Shaping a nanobody against a halocyanin domain

The surface this nanobody covered was mostly loop, with a short helical stretch at one edge, and it mixed hydrophobic side chains with acidic ones and exposed backbone. It belongs to a halocyanin domain-containing protein from Halobacteria. All structures and binding outcomes here were computed, not measured.

Target sequence: MTERFSRRTFLRATAGASGIALLAGCTGASAGSDDETGGDTDGSESPAPDREMPDFDGWFDRTRNYDGVHDKTGESEVTVAVGADGNGGGFAFGPAAIKVSPGTTVVWEWTGNGGTHNVLHREGEFESELTALEGTTFEHTFEETGEYRYVCVPHETLGMVGIVVVE

Starting nanobody: QVQLVESGGGSVQAGGSLRLSCAASGYTDSILNVAWFRQAPGKGDERVAVIEIRGGFTNYADSVKGRFTISQDNAKNTVYLQMNSLKPEDTALYYCASVTLYSKGAYSYNWGQGTQVTVSS

Predicted starting complex, target first:
């Protein structure tokens, strides 16, 4: 059962995805990107310059809203939006990656955008209901250090994934 | 356990229309959504449209908004992609994918083999 959300179940994606993940969708990072303004300088909308950008073994390859790990250590409660703008619609967790201290409660809050979402920890330690209802919340308190990778099941293939790093 | 078979591809001139079908079989009662993807030669796959089976929510890539319409006929377990005002840039292998949730924590992704669309000037 768990194999079904593995990236290896995307055999089509392997043959085609190398293209999709990198070319069509990635232009946000990669189009000619060459691109533009950016040369990474000015055009980049000045994301916070000190945010780390780990690649997490390609976890965020389809996640257009990934802008590094947001450091929330020391906060007792941190909110993550479910259905934030990203990945072609309301198909994002915002932020996609956060870092918290042990004992932090993360509150996922539904925006009402992007249709039906859930929060599913890849290893099964937490799972929300499936709902589209704005204002729904789902909470989990993280006691142990580690990386906690999670997905929105309906929209994982669109790049709707996240990480909580507990340090 | 869910199988998807696409049909309706073919060749048309620019400005023309085609309607693609994605017929689902097997354990179809718990399909959450169906999406259409396309892969043009030498390019990556692009998600073109998605429909939630319950509730009917839809979303489209900007490149096709206003020209393509995704719809469903649940009695036939089939999702359609109506493609109007086709352009040569729409030439691609079109394939559908589904997400099924069997029970809490147990889901699968399924992919069809695709149907070719060729749009000539």
């Amino acid at each position: 059962m768990t194999e079904r959300f593995s990236r290896r179940t995307f055999l089509r994606a392997t043959a085609g995805a190398s293209g999709i993940a990198l070319l069509a969708g990635c232009t946000g990072a990669s189009a000619g990107s060459d691109d533009e303004t950016g040369g990474d300088t000015d055009g980049s909308e000045s994301p916070a310059p000190d945010r780390e950008m780990p690649d997490f073994d390609g976890w965020f390859d389809r996640t257009r809203n990934y802008d590094g790990v947001h450091d929330k250590t020391g906060e007792s409660e941190v909110t993550v939006a479910v259905g934030a703008d990203g990945n072609g619609g309301g198909f994002a967790f915002g932020p996609a990656a956060i870092k918290v201290s042990p004992g932090t409660t993360v509150v996922w809050e539904w925006t009402g955008n992007g249709g039906t979402h859930n929060v599913l920890h890849r290893e099964g330690e937490f799972e929300s209901e499936l709902t589209a209802l704005e204002g729904t919340t789902f909470e989990h308190t993280f006691e142990e250090t580690g990386e906690y990778r999670y997905v929105c099941v309906p929209h994982e293939t669109l790049g709707m994934v996240g990480i909580v790093v507990v340090e | 356990q869910v199988q998807l078979v696409e049909s309706g591809g073919g060749s048309v001139q620019a400005g023309g229309s085609l309607r693609l079908s994605c017929a689902a079989s097997g354990y179809t009662d718990s399909i959450l959504n169906v999406a259409w993807f396309r892969q043009a030669p030498g390019k990556g796959d692009e998600r073109v449209a998605v429909i939630e089976i319950r509730g009917g929510f839809t979303n489209y890539a900007d490149s096709v908004k206003g020209r393509f319409t995704i719809s469903q006929d649940n009695a036939k377990n089939t999702v359609y992609l109506q493609m109007n005002s086709l352009k040569p840039e729409d030439t691609a292998l079109y394939y559908c994918a589904s997400v099924t949730l069997y029970s809490k924590g147990a889901y699968s992704y399924n992919w069809g083999q695709g149907t070719q669309v060729t749009v000539s000037s």

Numbering runs sequentially along each chain, not by an antibody scheme. Mutations are always in the binder, and the residues they touch are the target's. Each candidate was built from the working design, the best one up to that point.

1. The first candidate changed phenylalanine 57 to leucine and asparagine 59 to aspartate in CDR2, plus tyrosine 102 to phenylalanine and tyrosine 109 to tryptophan in CDR3. Both CDR2 residues had touched the target's Phe91, Tyr102 had met Arg4, and Tyr109 had hydrogen-bonded to Val153 and Glu156. Predicted affinity fell sharply. No reliable pose emerged, leaving the cause unclear.

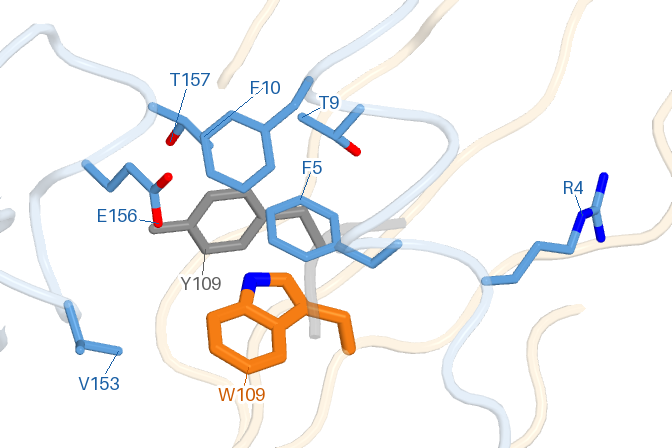
Tyrosine 109 to tryptophan near target Val153, Glu156 and Thr157, with the old side chain gray, the new orange and the target blue. In every panel, a dashed line is a polar contact in that particular model; the text counts only contacts that most of the models share.

2. Next came phenylalanine 57 to isoleucine and, in CDR3, tyrosine 102 to tryptophan, lysine 104 to leucine and alanine 106 to threonine. Phe57 had rested on the target's Phe91, Gly114 and Gly115, and Lys104 had bonded to Glu127's backbone. The variant looked like a much worse binder in the model. Its placement was uncertain; losing a positive charge beside a glutamate may have contributed.

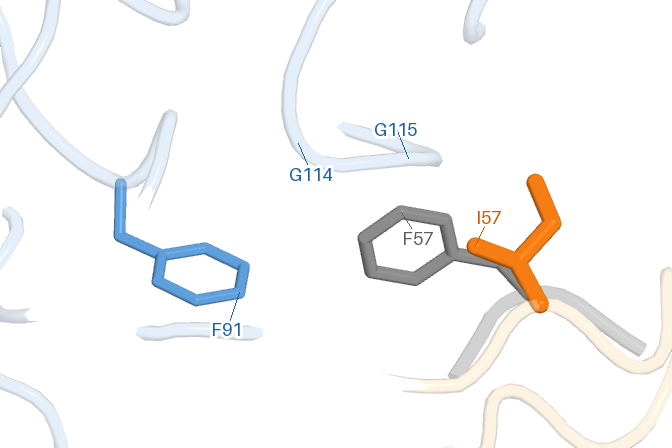
Phenylalanine 57 to isoleucine, overlaid on the earlier pose beside target Phe91, Gly114 and Gly115.

3. This candidate combined glutamate 52 to tyrosine, phenylalanine 57 to proline, tyrosine 102 to glutamate and serine 108 to tyrosine. Glu52, in CDR2, had hydrogen-bonded to the side chain and backbone of target Thr116. The variant was predicted to associate far less readily. It found no convincing pose, perhaps because two CDR2 contacts were disturbed together.

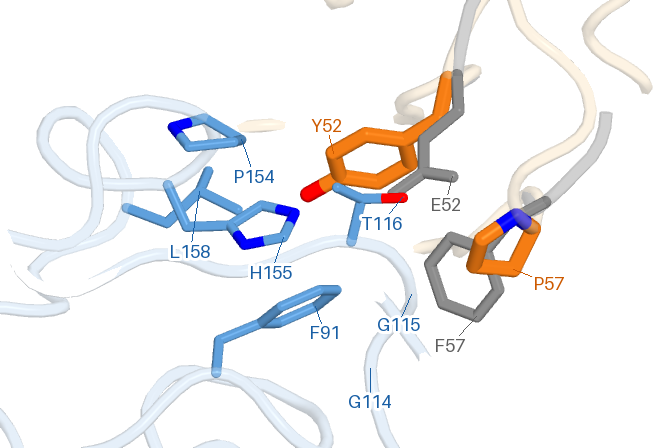
Glutamate 52 to tyrosine and phenylalanine 57 to proline, overlaid near target Phe91 and Thr116.

4. Phenylalanine 57 to tyrosine added only a hydroxyl to the ring lying on the target's Phe91 and neighboring glycines. Predicted binding stayed about where it was, so Phe57 remained. The pose shifted, but tyrosine kept the same partners, suggesting that the flat ring did the work.

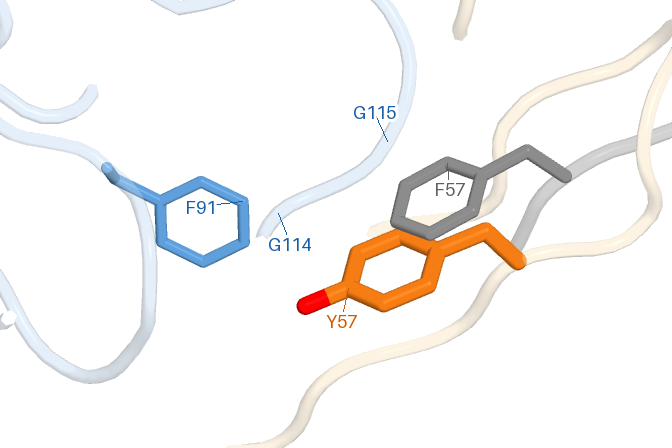
Phenylalanine 57 to tyrosine beside target Phe91, Gly114 and Gly115.

5. Leucine 32 to lysine, in CDR1, came with phenylalanine 57 to threonine, tyrosine 107 to isoleucine and tyrosine 109 to serine. Leu32 had leaned on the target's Leu130 and Pro154, and Tyr107, in CDR3, on Leu120 and Val153. Against the working design, this likely lost heavily on binding. The model could not place it, plausibly because so much hydrophobic surface was gone.

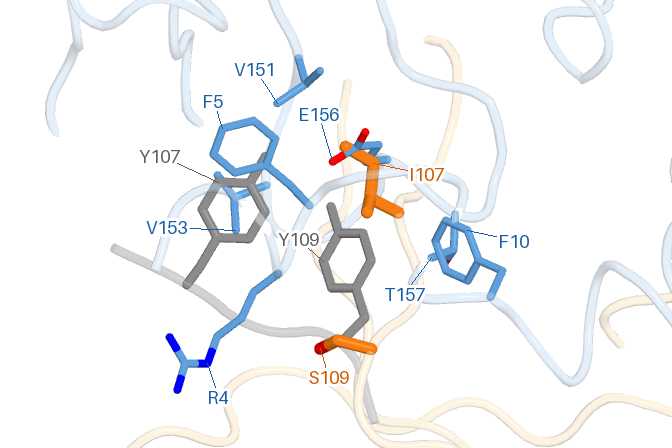
Tyrosine 107 to isoleucine and tyrosine 109 to serine, overlaid near target Val153, Glu156 and Thr157.

6. CDR3 received lysine 104 to arginine, alanine 106 to valine, serine 108 to glutamate and tyrosine 109 to isoleucine. Lys104 had touched target Glu127 and Tyr109 had spanned Phe10, Val153, Glu156 and Thr157; the other two had no steady partners. Predicted affinity improved greatly, making this the working design. In the shifted pose, Arg104 lay against Glu127, and Ile109 against Glu156 and Thr157 without the tyrosine's hydrogen bonds. The binder's framework also gained contacts: Phe37 reached Thr157, and Arg47 bonded to Gly88's backbone. A smaller residue at 109 may have allowed closer seating, though no mutation was tested alone.

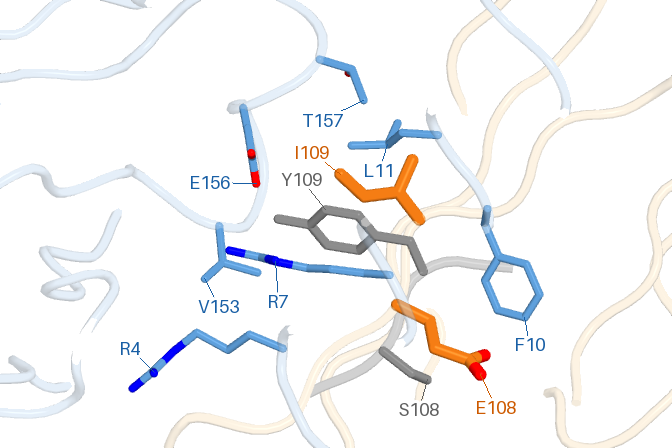
Tyrosine 109 to isoleucine and serine 108 to glutamate near target Arg4, Glu156 and Thr157.

7. Asparagine 33 to threonine altered a CDR1 residue that hydrogen-bonded to the backbone of target Pro154. The variant looked like a better binder in the model and became the working design. Threonine kept the bond and also pressed against the proline, probably through its methyl group. The pose adjusted too: Arg104 now formed salt bridges with the target's Glu127 and Glu129, and Tyr107 hydrogen-bonded to Arg122 and Glu156.

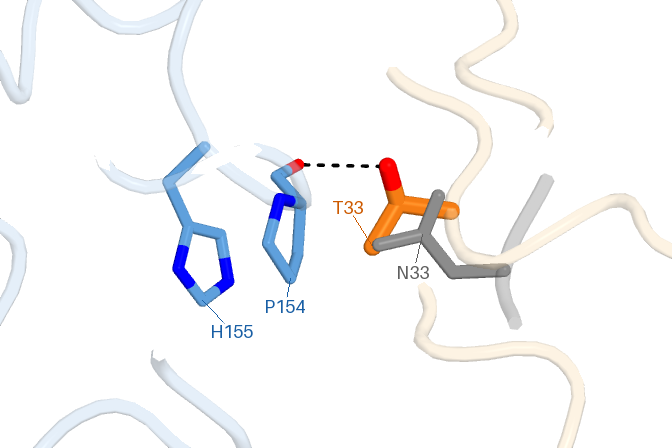
Asparagine 33 to threonine beside target Pro154 and His155.

8. Phenylalanine 57 to arginine joined alanine 97 to tyrosine, arginine 104 to tyrosine and tyrosine 107 to valine. Ala97, in CDR3, had only grazed target Thr157, while the others held the ring contacts and polar bonds just described. The variant was predicted to associate much less readily. No dependable pose formed, perhaps because several anchors went at once.

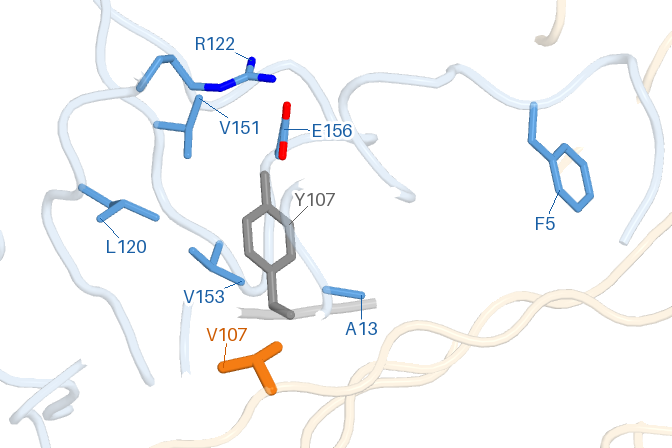
Tyrosine 107 to valine near target Leu120, Arg122, Val153 and Glu156.

9. Here the mutations were phenylalanine 57 to isoleucine, arginine 104 to tyrosine, glycine 105 to glutamine and valine 106 to isoleucine. The backbone of Gly105 had bonded to target Glu127, alongside Arg104. Predicted binding got worse. In a shifted pose, Ile57 only brushed Gly115, Tyr104 had no lasting partner, and Gln105 touched Glu127 without the bond. Ile106 reached Ser6, apparently too little compensation.

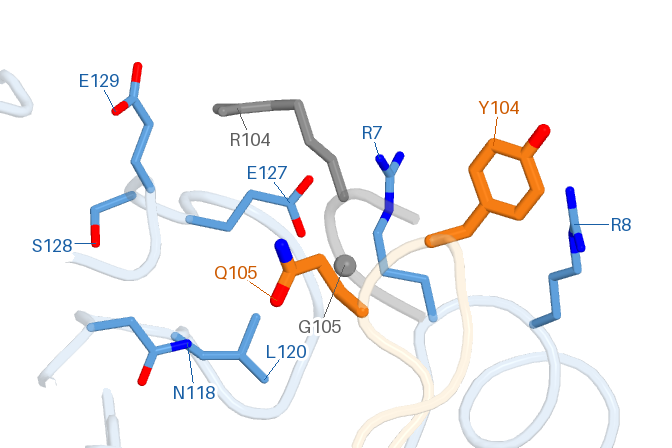
Glycine 105 to glutamine and arginine 104 to tyrosine near target Glu127 and Glu129.

10. Glutamate 52 to leucine accompanied phenylalanine 57 to tyrosine, valine 106 to alanine and glutamate 108 to asparagine. Only the first two positions had steady partners, around the target's Thr116 and Phe91. This candidate likely lost on binding by a wide margin, and its pose was unresolved. Since Tyr57 had been tolerated earlier, suspicion fell on Leu52, whose side chain cannot hydrogen-bond.

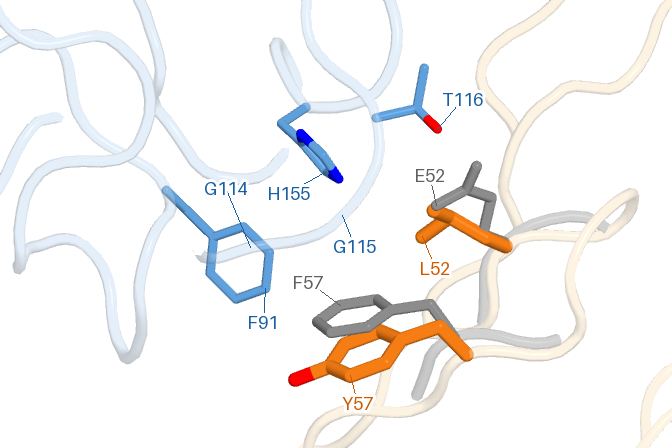
Phenylalanine 57 to tyrosine and glutamate 52 to leucine, overlaid near target Phe91 and Thr116.

11. Phenylalanine 57 to threonine came with valine 99 to lysine, isoleucine 109 to lysine and asparagine 110 to arginine in CDR3. Val99 had sat on target Val153, and Ile109 on Glu156 and Thr157. Computed affinity was badly compromised. No trustworthy pose appeared; burying charges at formerly hydrophobic contacts was one possible cost.

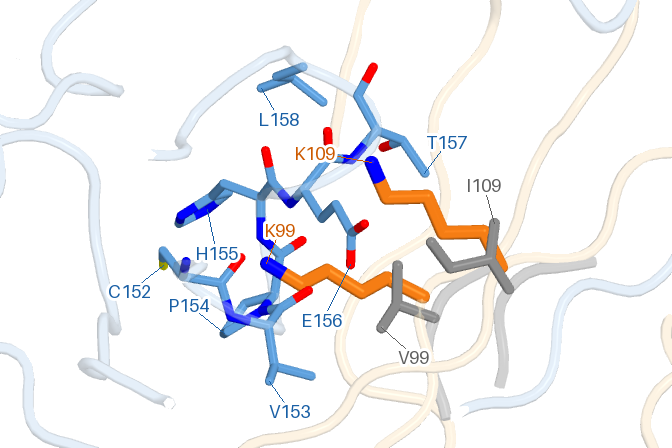
Isoleucine 109 to lysine and valine 99 to lysine, overlaid near target Val153, Glu156 and Thr157.

12. Tyrosine 107 to phenylalanine removed the hydroxyl from a residue bonded to the target's Arg122 and Glu156. The variant looked like a worse binder in the model. The pose moved and the ring still covered Leu120, Val153 and Glu156, but both hydrogen bonds vanished, probably explaining the drop.

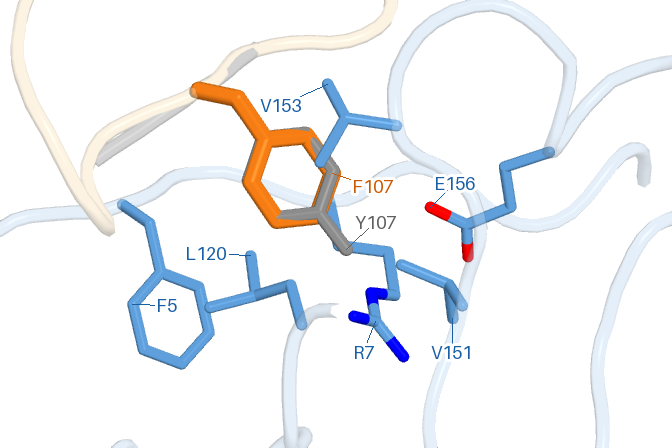
Tyrosine 107 to phenylalanine near target Leu120, Val153 and Glu156, with the old binder overlaid on the new pose.

13. Tyrosine 107 to phenylalanine returned with leucine 32 to threonine, threonine 33 to isoleucine and phenylalanine 57 to threonine. Both CDR1 residues had gripped target Pro154. Association was predicted to be far weaker, with no credible pose. Weakening contacts in all three binding loops may have compounded the damage.

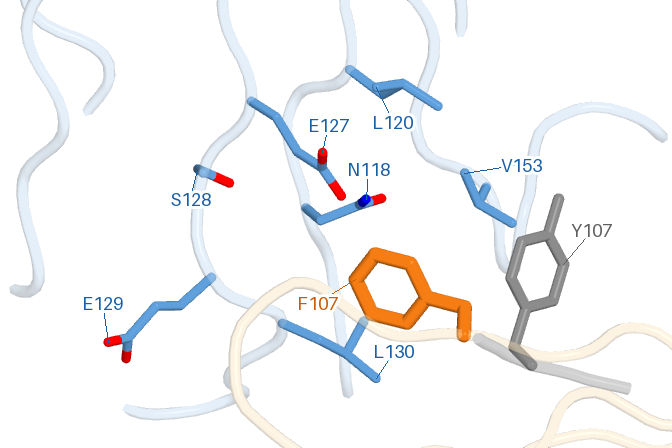
Tyrosine 107 to phenylalanine near target Leu120, Leu130 and Val153.

14. This candidate carried leucine 101 to valine, glycine 105 to tryptophan, tyrosine 107 to glutamate and isoleucine 109 to threonine. These CDR3 residues had touched the target's Leu130, Glu127, Val153 and Thr157, respectively. Predicted binding got much worse. No pose was well supported, but Glu107 could have repelled target Glu156, and tryptophan could have crowded the glycine's spot.

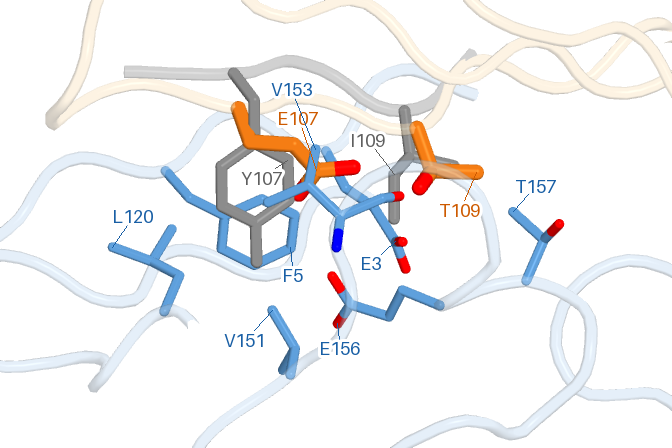
Tyrosine 107 to glutamate and isoleucine 109 to threonine, overlaid near target Val153, Glu156 and Thr157.

15. Glutamate 108 to serine restored the original residue at a position without steady target contact. It likely tied on binding, and Glu108 stayed. The pose shifted, but serine found no partner either, suggesting that this position contributed little to candidate 6.

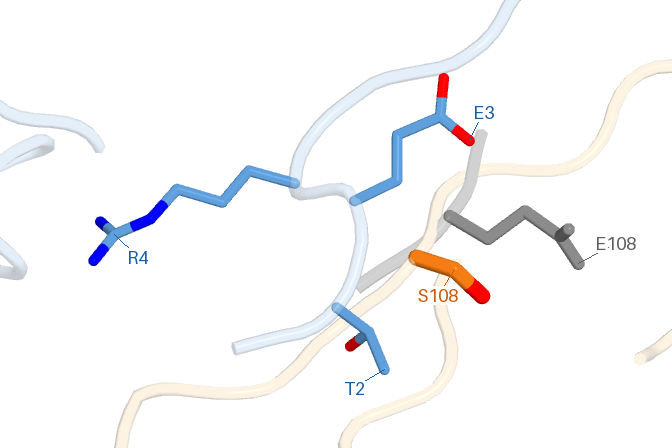
Glutamate 108 to serine near target Thr2, Glu3 and Arg4.

16. Valine 99 to leucine lengthened the side chain resting on target Val153. Predicted affinity fell steeply. The model gave no reliable placement, suggesting a space too snug for an extra carbon or a need for valine's branching.

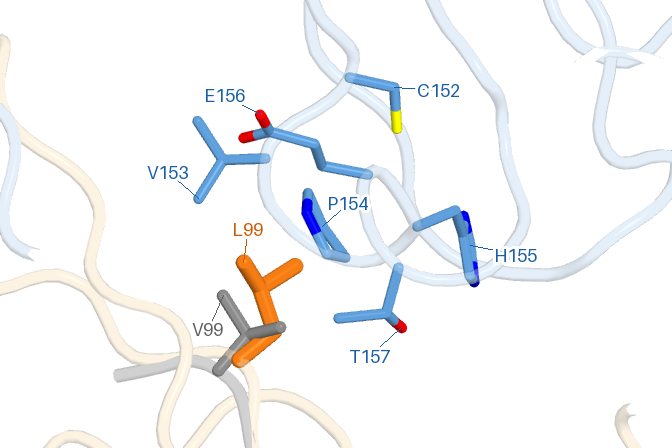
Valine 99 to leucine, overlaid near target Val153 and Pro154.

The best design overall was candidate 7, predicted to bind far better than the start, with a confidently modelled interface. It carried Thr33, Arg104, Val106, Glu108 and Ile109.

Final sequence: QVQLVESGGGSVQAGGSLRLSCAASGYTDSILTVAWFRQAPGKGDERVAVIEIRGGFTNYADSVKGRFTISQDNAKNTVYLQMNSLKPEDTALYYCASVTLYSRGVYEINWGQGTQVTVSS

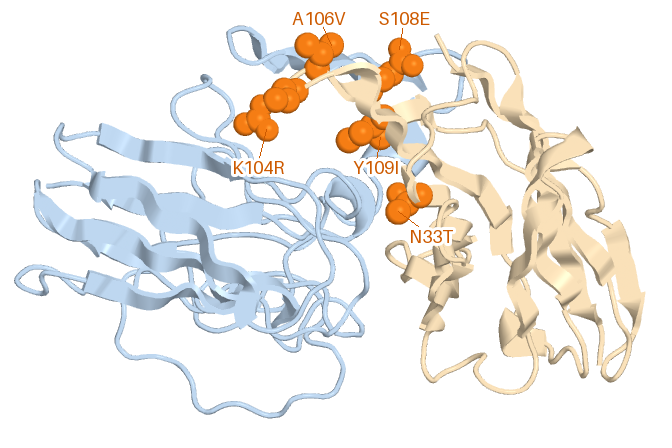
The final complex, with the target pale blue, the binder pale orange and the changed side chains as orange spheres.

The predictions favor a close fit around the target's Val153 to Thr157: valine at binder position 99, threonine at 33, and tyrosine at 107, whose hydroxyl reaches Arg122 and Glu156. Single mutations support those choices. The models also retain an aromatic ring at 57 against Phe91, glutamate at 52 for Thr116, leucines at 32 and 101 on Leu130, arginine and glycine at 104 and 105 by Glu127, and compact isoleucine at 109, though this evidence comes mostly from combined mutations. Position 108 appears tolerant. The predictions argue against enlarging 99 or removing the hydroxyl at 107 and, less directly, against losing the ring at 57 or putting charges into hydrophobic contacts.